Antibody Fv designs against an Aureimonas ABM domain-containing protein

The target was an ABM domain-containing protein from Aureimonas: MLHLIASLRIKPGTGAKVVAAATPCILATRREEGCLRYEMFIDPMDETNVVFVEEWENRELLGRHIETPHVAAWHAAGKPYILSEKVEVIYPERTELLSS

The starting Fv, numbered sequentially along its heavy (H:) and light (L:) chains, was: VH: EVQLAESGGGLVQPGGSLRLSCAASGFKVSDYAMHWVRQVTGNGLEWVSTIKVGGKTYYSDSVKGRFTVSRENAKNALFLQINGLRAGDTAVYYCARIELIGFLLKELWGRGTLVTVSS VL: DIQMTQSPSSLSASLGDRVTITCRASQTIDDFLNWYQQKPGKAPKLLIYGADYKAIGVPSRFSGSGSGTDFTLTISSLQPEDFATYYCQQFDESSPLTFGQGTRLEIK

Folding the sequences together gives this model.
């Protein structure tokens, strides 16, 4: 099991367009084998700060996801609004659940 | 540091066979789509074969039926079995990792290995 | 397979010149087009991806444009290190990679 955090900086004022561009990819990704979590968040204090929080069963299934048409479509539709991006894959040593 | 290193090239007779290897370090080959690309001296680049993350393989029309791409996860290596070699297969063979992660394309190429098919 | 056709196949130019190389795909590939530079004896080096994004470390004089079937690589002011062969390459997830035949850029 792995986590992925994609941190995006978007053009000011384009949040709704980014949401529209990403929505088909989000819906399709949530139906993929191995997708345990796929959620997009916008920072309420900085509208240009957008984060995807993802969980994947294993690295192979994440790799298949990257190769899908809906990811390609998201990249094409979102390209005009994205200023920068950082993508991190995190392999936790352990996870401790403090509350539920 | 990520690297690719090809080996297994050499001189071979027409109709002969070779097994090209591509050793990867710094990443798992099973986690990425991997490619073979060749180049005849003084000529352009020609895509040869791809193996995708799930193991599905693709071949250019010029090598279909003669070449087989595979990987061995225990060795962290990509392989190209090249059979039925012809003069037109003489080239430097590169392995490459080329992928779009997010909005950023990343590429990694090996240094190439020379295959020479003598008459 | 998608056919990629570059024009011209070779080009002579002087330092400081503006150089334009074109690439046409046999069917639409949206913006899934890369440009590579290759010097003799070296592996190809990525210049432009996704039609108009510069790869890390690529000088500002390089730019790409286009979408659909017609794409352009421009070098705004030619430098000595830019004499090389340039390839376009389609990178559509639904089809295998294919390269243009290359454009050799030579000193005049």
């Amino acid at each position: 099991m792995l986590h992925l955090i994609a941190s995006l900086r978007i053009k000011p004022g384009t949040g709704a367009k980014v949401v529209a561009a990403a929505t088909p990819c989000i819906l399709a990704t949530r139906r993929e084998e191995g997708c345990l979590r796929y959620e997009m968040f916008i920072d309420p204090m900085d509208e240009t700060n957008v984060v995807f929080v993802e969980e994947w069963e294993n690295r192979e299934l994440l790799g298949r996801h990257i190769e899908t048409p809906h990811v390609a479509a998201w990249h094409a539709a979102g390209k005009p609004y994205i200023l920068s991006e950082k993508v991190e894959v995190i392999y936790p040593e352990r996870t401790e659940l403090l509350s539920s | 540091e990520v690297q690719l290193a090809e080996s297994g090239g050499g001189l071979v007779q027409p109709g002969g066979s070779l097994r090209l290897s591509c050793a990867a370090s710094g990443f798992k080959v099973s986690d990425y789509a991997m490619h073979w690309v060749r180049q005849v001296t003084g000529n352009g680049l020609e895509w040869v074969s791809t193996i995708k993350v799930g193991g599905k393989t693709y071949y250019s029309d010029s090598v279909k039926g003669r070449f087989t791409v595979s990987r061995e996860n225990a060795k962290n290596a990509l392989f190209l079995q090249i059979n039925g070699l012809r003069a037109g297969d003489t080239a430097v063979y590169y392995c490459a990792r080329i992928e779009l992660i997010g909005f950023l394309l990343k590429e990694l190429w090996g240094r190439g290995t020379l295959v020479t098919v003598s008459s | 397979d998608i056919q990629m056709t570059q024009s011209p196949s070779s080009l002579s130019a002087s330092l400081g010149d503006r150089v334009t190389i074109t690439c046409r795909a046999s069917q639409t590939i949206d913006d899934f087009l890369n440009w590579y530079q290759q010097k003799p004896g070296k592996a190809p080096k990525l210049l432009i991806y996704g039609a108009d994004y510069k790869a890390i470390g690529v000088p500002s004089r390089f730019s790409g444009s286009g979408s659909g079937t017609d794409f352009t690589l421009t070098i705004s002011s030619l430098q000595p290190e830019d004499f090389a062969t340039y390839y376009c390459q389609q990178f559509d997830e639904s089809s295998p990679l294919t390269f243009g035949q290359g454009t050799r850029l030579e000193i005049k």

All structures and outcomes here were computed, not measured, and each effect came from comparing predicted interfaces.

The first design replaced Y with K at position H:32 and F with L at H:103. H:Y32 had hydrogen-bonded to target R59, while H:F103 lay against W74, H75, G78, K79, I82 and E85 (unprefixed residues are the target's). The predicted interaction suffered badly, and the starting Fv remained the template. No reliable pose emerged. Losing the well-surrounded ring was a plausible cause, but the replacements were not separated.

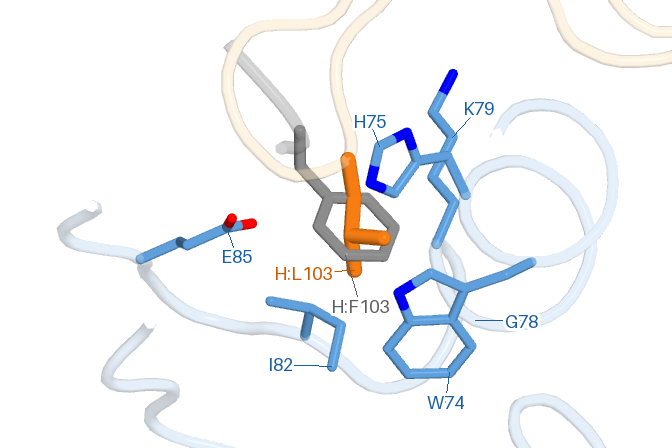
F to L at H:103 among W74, H75, G78, K79, I82 and E85, with the old side chain gray, the new one orange and the target blue. Here and below, any dashes link polar atoms that lie close in one sampled model; a bond that most other predictions lack is treated as absent in the text.

Next came F to Y at L:32, whose ring rested on A72. Predicted affinity matched the template's, so F stayed. The tyrosine hydrogen-bonded to the A72 backbone, but L:E93 lost contact with A72, perhaps an even trade.

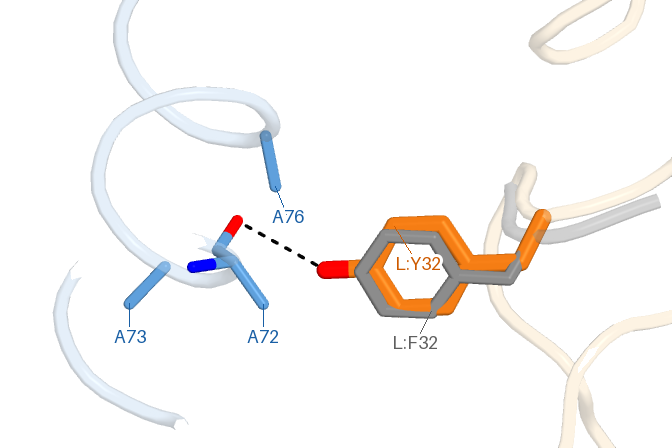
F to Y at L:32, near A72, A73 and A76.

K to H at H:52 was paired with F to I at L:32, altering residues that touched E67 and A72, respectively. Binding was predicted to weaken sharply, and the pair was dropped. The model could not place this Fv confidently, leaving it unclear whether the long lysine or the ring mattered more.

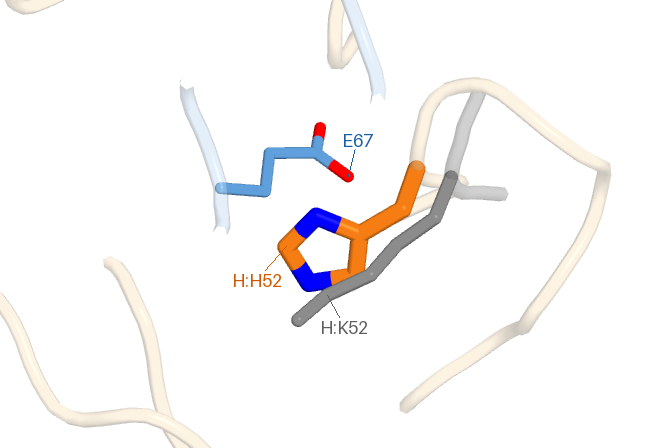
K to H at H:52, beside E67.

The next design combined Y to M at H:32, G to E at H:102 and A to L at L:51. The tyrosine had bonded to R59, the glycine backbone to H75, and the alanine had grazed K79. Computed affinity was similar, and the template stood. H:E102 kept the backbone bond, reached A6 and V87 and hydrogen-bonded to W74, but sat near the like-charged E54. H:M32 only brushed R59, and the salt bridge from L:D31 to K79 disappeared. Gains and losses may have cancelled.

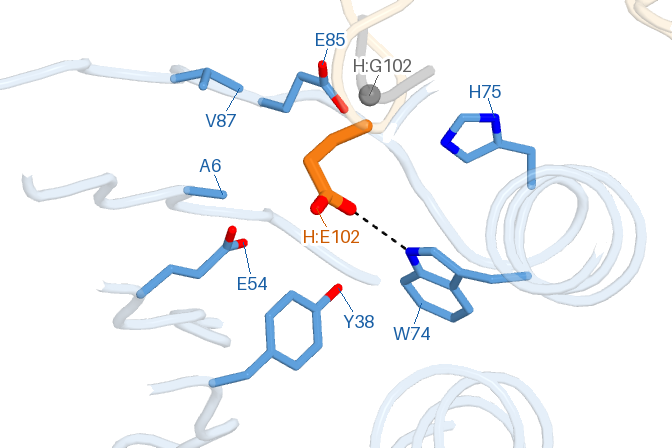
G to E at H:102, with A6, Y38, E54, W74, H75, E85 and V87.

V to A at H:53 trimmed a CDR-H2 side chain nestled against E60, G63, R64 and E67. Affinity was estimated to be far below the template's, and valine was retained. No dependable pose remained. Since this replacement came alone, it suggested that valine's branched bulk was needed against this helix, even among charged neighbours.

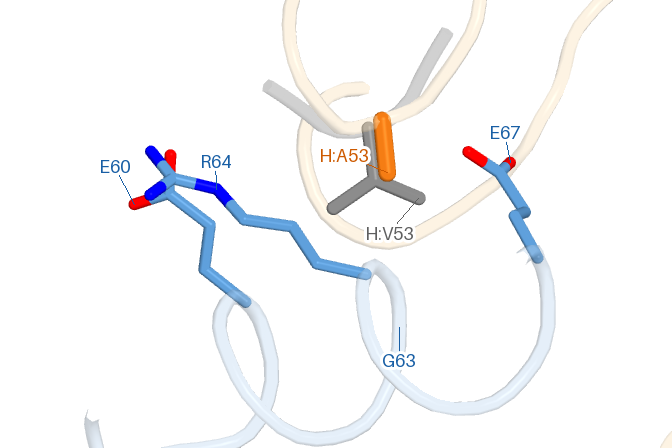
V to A at H:53, against E60, G63, R64 and E67.

Y to R at H:32 exchanged the hydrogen-bond partner of R59. The modelled interaction was essentially unaffected, and tyrosine stayed. The arginine lay against R59 despite their shared charge, implying that the tyrosine's bond was dispensable.

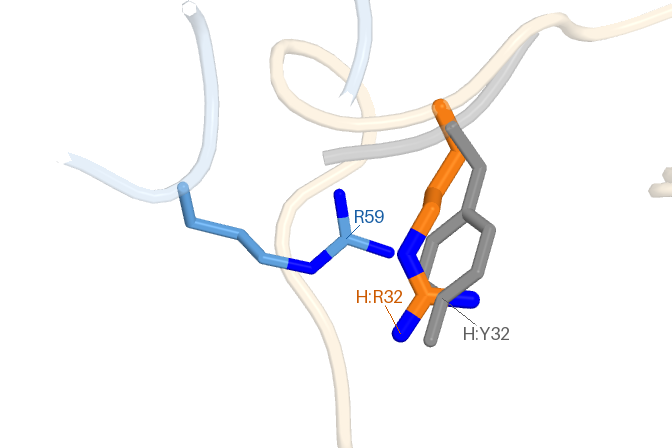
Y to R at H:32, next to R59.

Y to F at H:32, V to G at H:53 and F to A at H:103 then altered the contacts with R59, the E60 to E67 stretch and the patch around W74. The model predicted a large loss in affinity, and none was kept. It found no convincing pose. Given the alanine result, glycine at H:53 might have been enough to cause this.

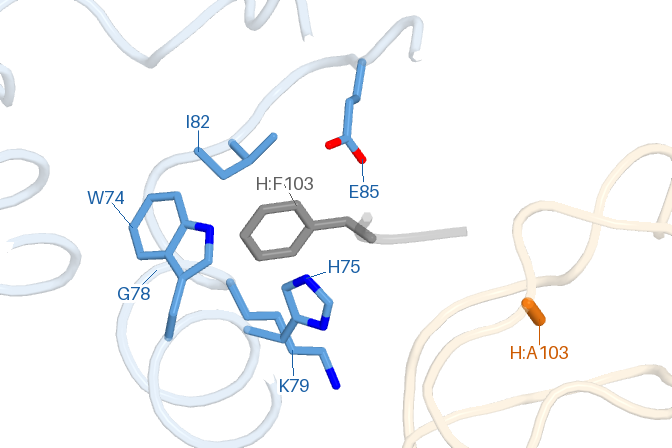
F to A at H:103, overlaid on the template's pose with W74, H75, G78, K79, I82 and E85.

A to G at H:33 came with S to V at L:94. The alanine had just reached E67, and the serine had no lasting target contact. Binding was predicted to improve, and this became the template. H:G33 still only skimmed E67, whereas L:V94 settled onto T68 and P69. That added nonpolar packing was the likelier explanation, though it was not isolated. L:E93, meanwhile, left A72 and ended up near E67.

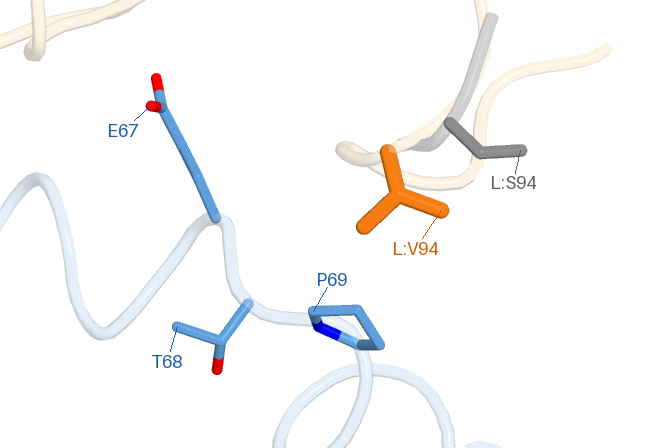
S to V at L:94, with E67, T68 and P69.

The following design made L to Y at H:100, I to L at H:101 and D to N at L:30. The heavy-chain residues had touched H75 and V87, respectively, and the aspartate nothing consistently. Computed affinity was higher, and all three entered the template. The new contacts did not explain why: H:Y100 grazed I66 and H75, H:L101 grazed E85 and V87, and L:N30 made no steady contact.

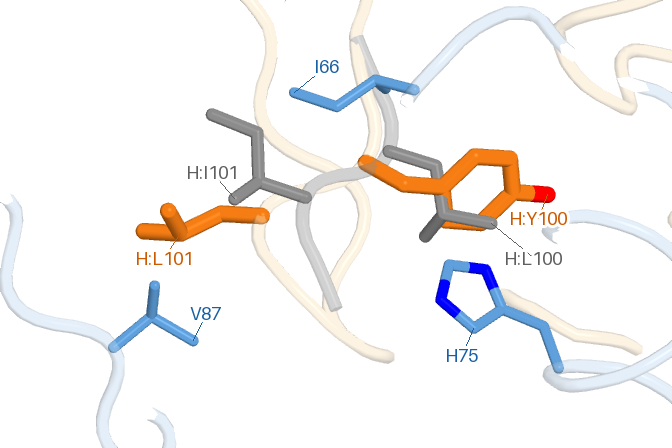
L to Y at H:100 and I to L at H:101, with I66, H75 and V87.

G to D at H:33, Y to F at H:100 and L to R at H:101 followed. The glycine backbone by now bonded to E67, while the other two made only glancing contacts. Estimated affinity fell far below the template's, and the set was discarded. With no trustworthy pose, I could only suspect an acid facing E67 or a charge beside nonpolar V87.

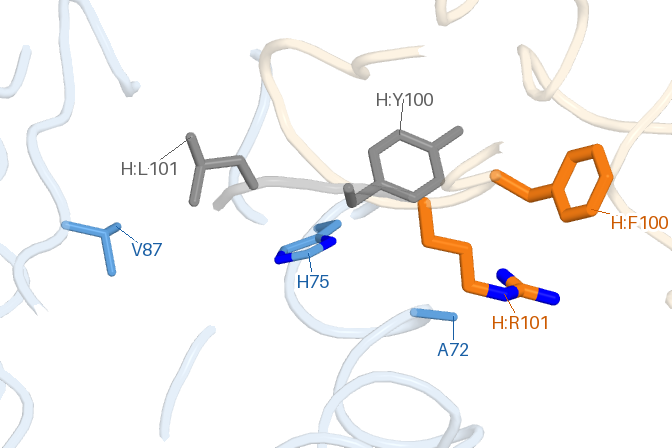
Y to F at H:100 and L to R at H:101, overlaid on the template's pose with A72, H75 and V87.

G to Y at both H:33 and L:50 replaced glycines whose backbones bonded to E67 and K79, respectively. The predicted interaction was about unchanged, so the glycines stayed. H:Y33 packed and hydrogen-bonded against E67, and L:Y50 reached H75 while keeping its backbone bond. H:K52 formed a salt bridge with E67, but H:V53 slipped off G63 and R64. The rings apparently fitted by rearranging the interface.

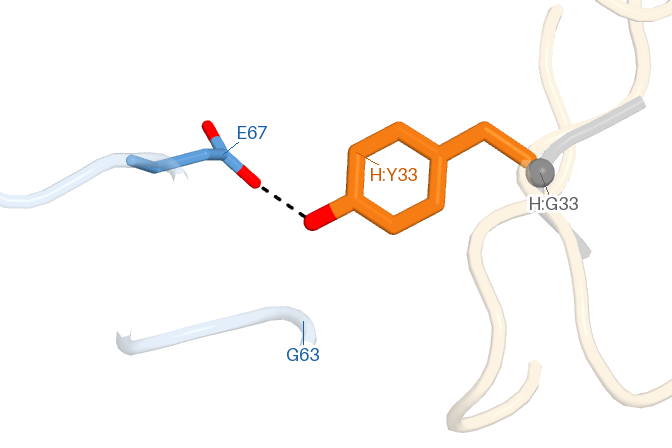
G to Y at H:33 near G63 and E67, with the old binder overlaid on the new pose.

Another design made F to L at L:32, Y to F at L:53 and V to P at L:94. The old residues had contacted A72 and A76, K79, and P69, respectively. Predicted affinity dropped, and the template was kept. The leucine lost A76, the phenylalanine lacked the hydroxyl that had bonded to the K79 backbone, and the proline left the target. The L:D31 salt bridge also went, so the cost may have been shared.

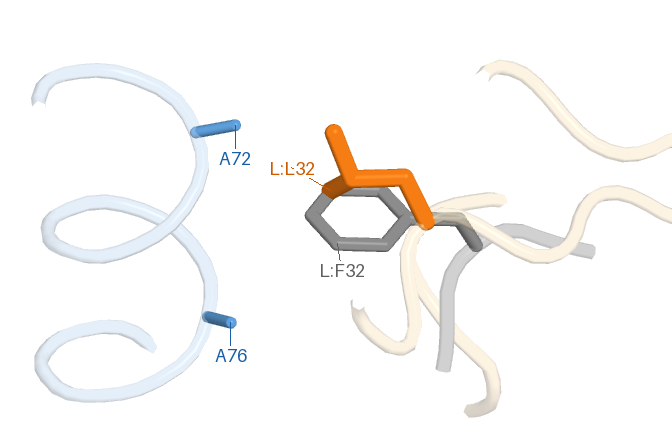
F to L at L:32, beside A72 and A76.

G to R at H:33, L to A at H:101 and F to I at H:103 changed the E67 partner, a marginal contact near V87 and the ring beside W74. Binding was expected to weaken, and these were not adopted. H:R33 touched E67 without a salt bridge, H:A101 lost contact, and H:I103 held H75, I82 and E85 but not W74 or K79. Thinner CDR-H3 packing probably contributed.

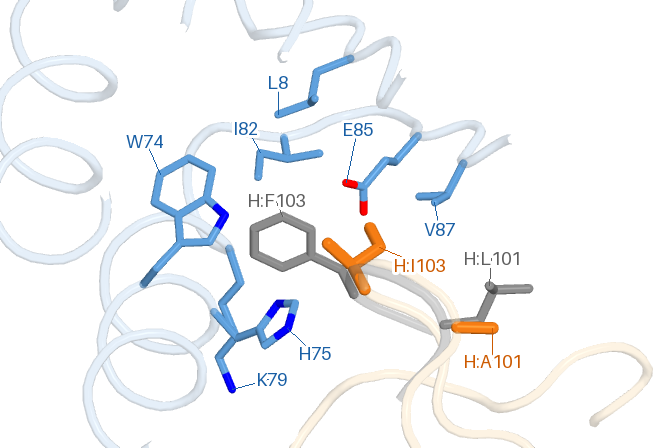
F to I at H:103 and L to A at H:101, with L8, W74, H75, K79, I82, E85 and V87.

G to Y at H:33 returned, now with F to A at H:103 and D to N at L:31, whose aspartate formed a salt bridge with K79. Computed affinity was much lower, leaving the template in place. No pose was credible. Both H:Y33 and loss of that bridge had been tolerated in other designs, which pointed toward the missing ring.

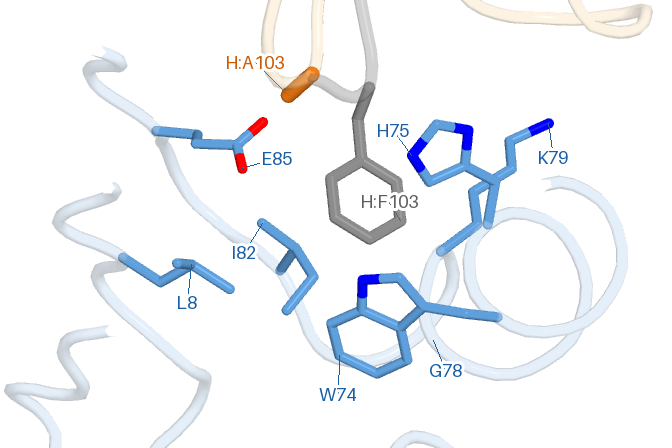
F to A at H:103, overlaid on the template's pose with L8, W74, H75, G78, K79, I82 and E85.

E to G at L:93 removed a CDR-L3 carboxylate lying close to E67. Affinity was estimated to exceed the template's, and this design took its place. The glycine scarcely touched I66 and E67, while L:V94 regained T68. Relief of charge repulsion was the likely reason, perhaps helped by a more flexible loop.

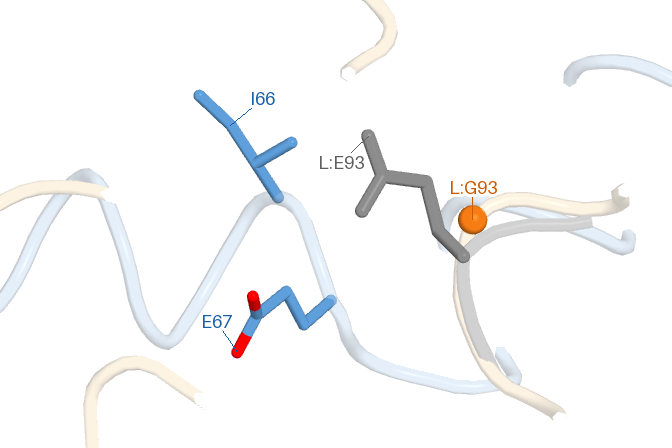
E to G at L:93, near I66 and E67.

E to D at H:107 was combined with N to Y at L:30 and D to S at L:31. The glutamate had no regular contact, the asparagine now touched A76, and the aspartate paired with K79. The predicted interaction was little changed, and the template held. L:Y30 and L:S31 kept those neighbours, though without the salt bridge. A new bridge from H:E99 to R59 may have compensated.

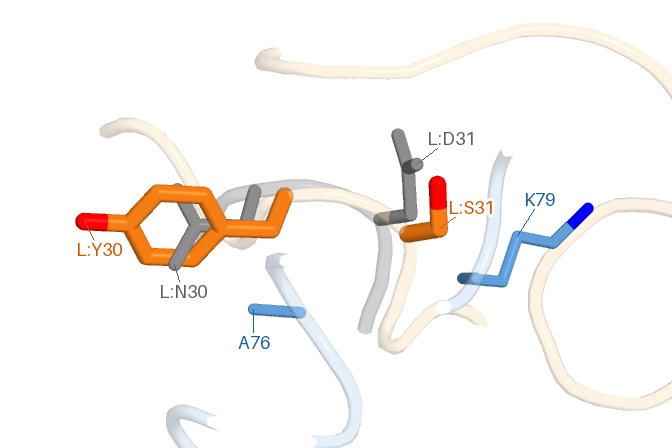
N to Y at L:30 and D to S at L:31, with A76 and K79.

The best design carried H:G33, H:Y100, H:L101, L:N30, L:G93 and L:V94, and was predicted to bind far better than the starting Fv: VH: EVQLAESGGGLVQPGGSLRLSCAASGFKVSDYGMHWVRQVTGNGLEWVSTIKVGGKTYYSDSVKGRFTVSRENAKNALFLQINGLRAGDTAVYYCARIEYLGFLLKELWGRGTLVTVSS VL: DIQMTQSPSSLSASLGDRVTITCRASQTINDFLNWYQQKPGKAPKLLIYGADYKAIGVPSRFSGSGSGTDFTLTISSLQPEDFATYYCQQFDGVSPLTFGQGTRLEIK

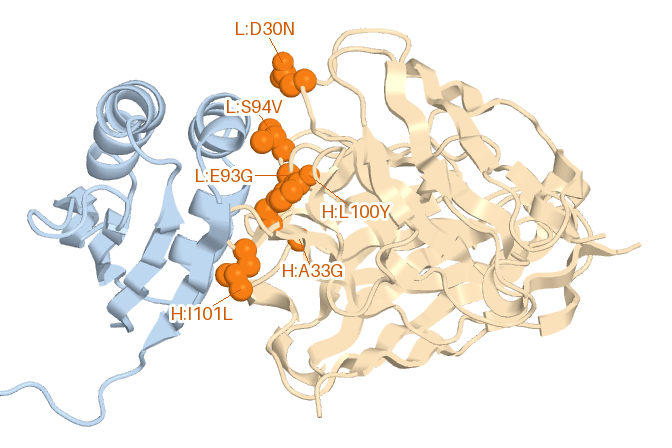
The final complex, target pale blue and binder pale orange, with side chains that differ from the start as orange spheres.

The predictions favored keeping two hydrophobic anchors: valine at H:53 against the E60 to E67 helix, and phenylalanine at H:103 among W74, H75, G78, K79 and I82. Every design that shrank either fared worse, although only H:53 was tested alone. They also favored valine at L:94 over T68 and P69, and an aromatic ring at L:32 over A72 and A76, on evidence from combined replacements. K79 was held by L:D31, L:D52 and L:Y53, though the L:D31 bridge seemed expendable, and H:32 accepted varied side chains. Near E67, the models favored keeping lysine at H:52 and avoiding acids, most clearly at L:93, where glycine improved predicted binding.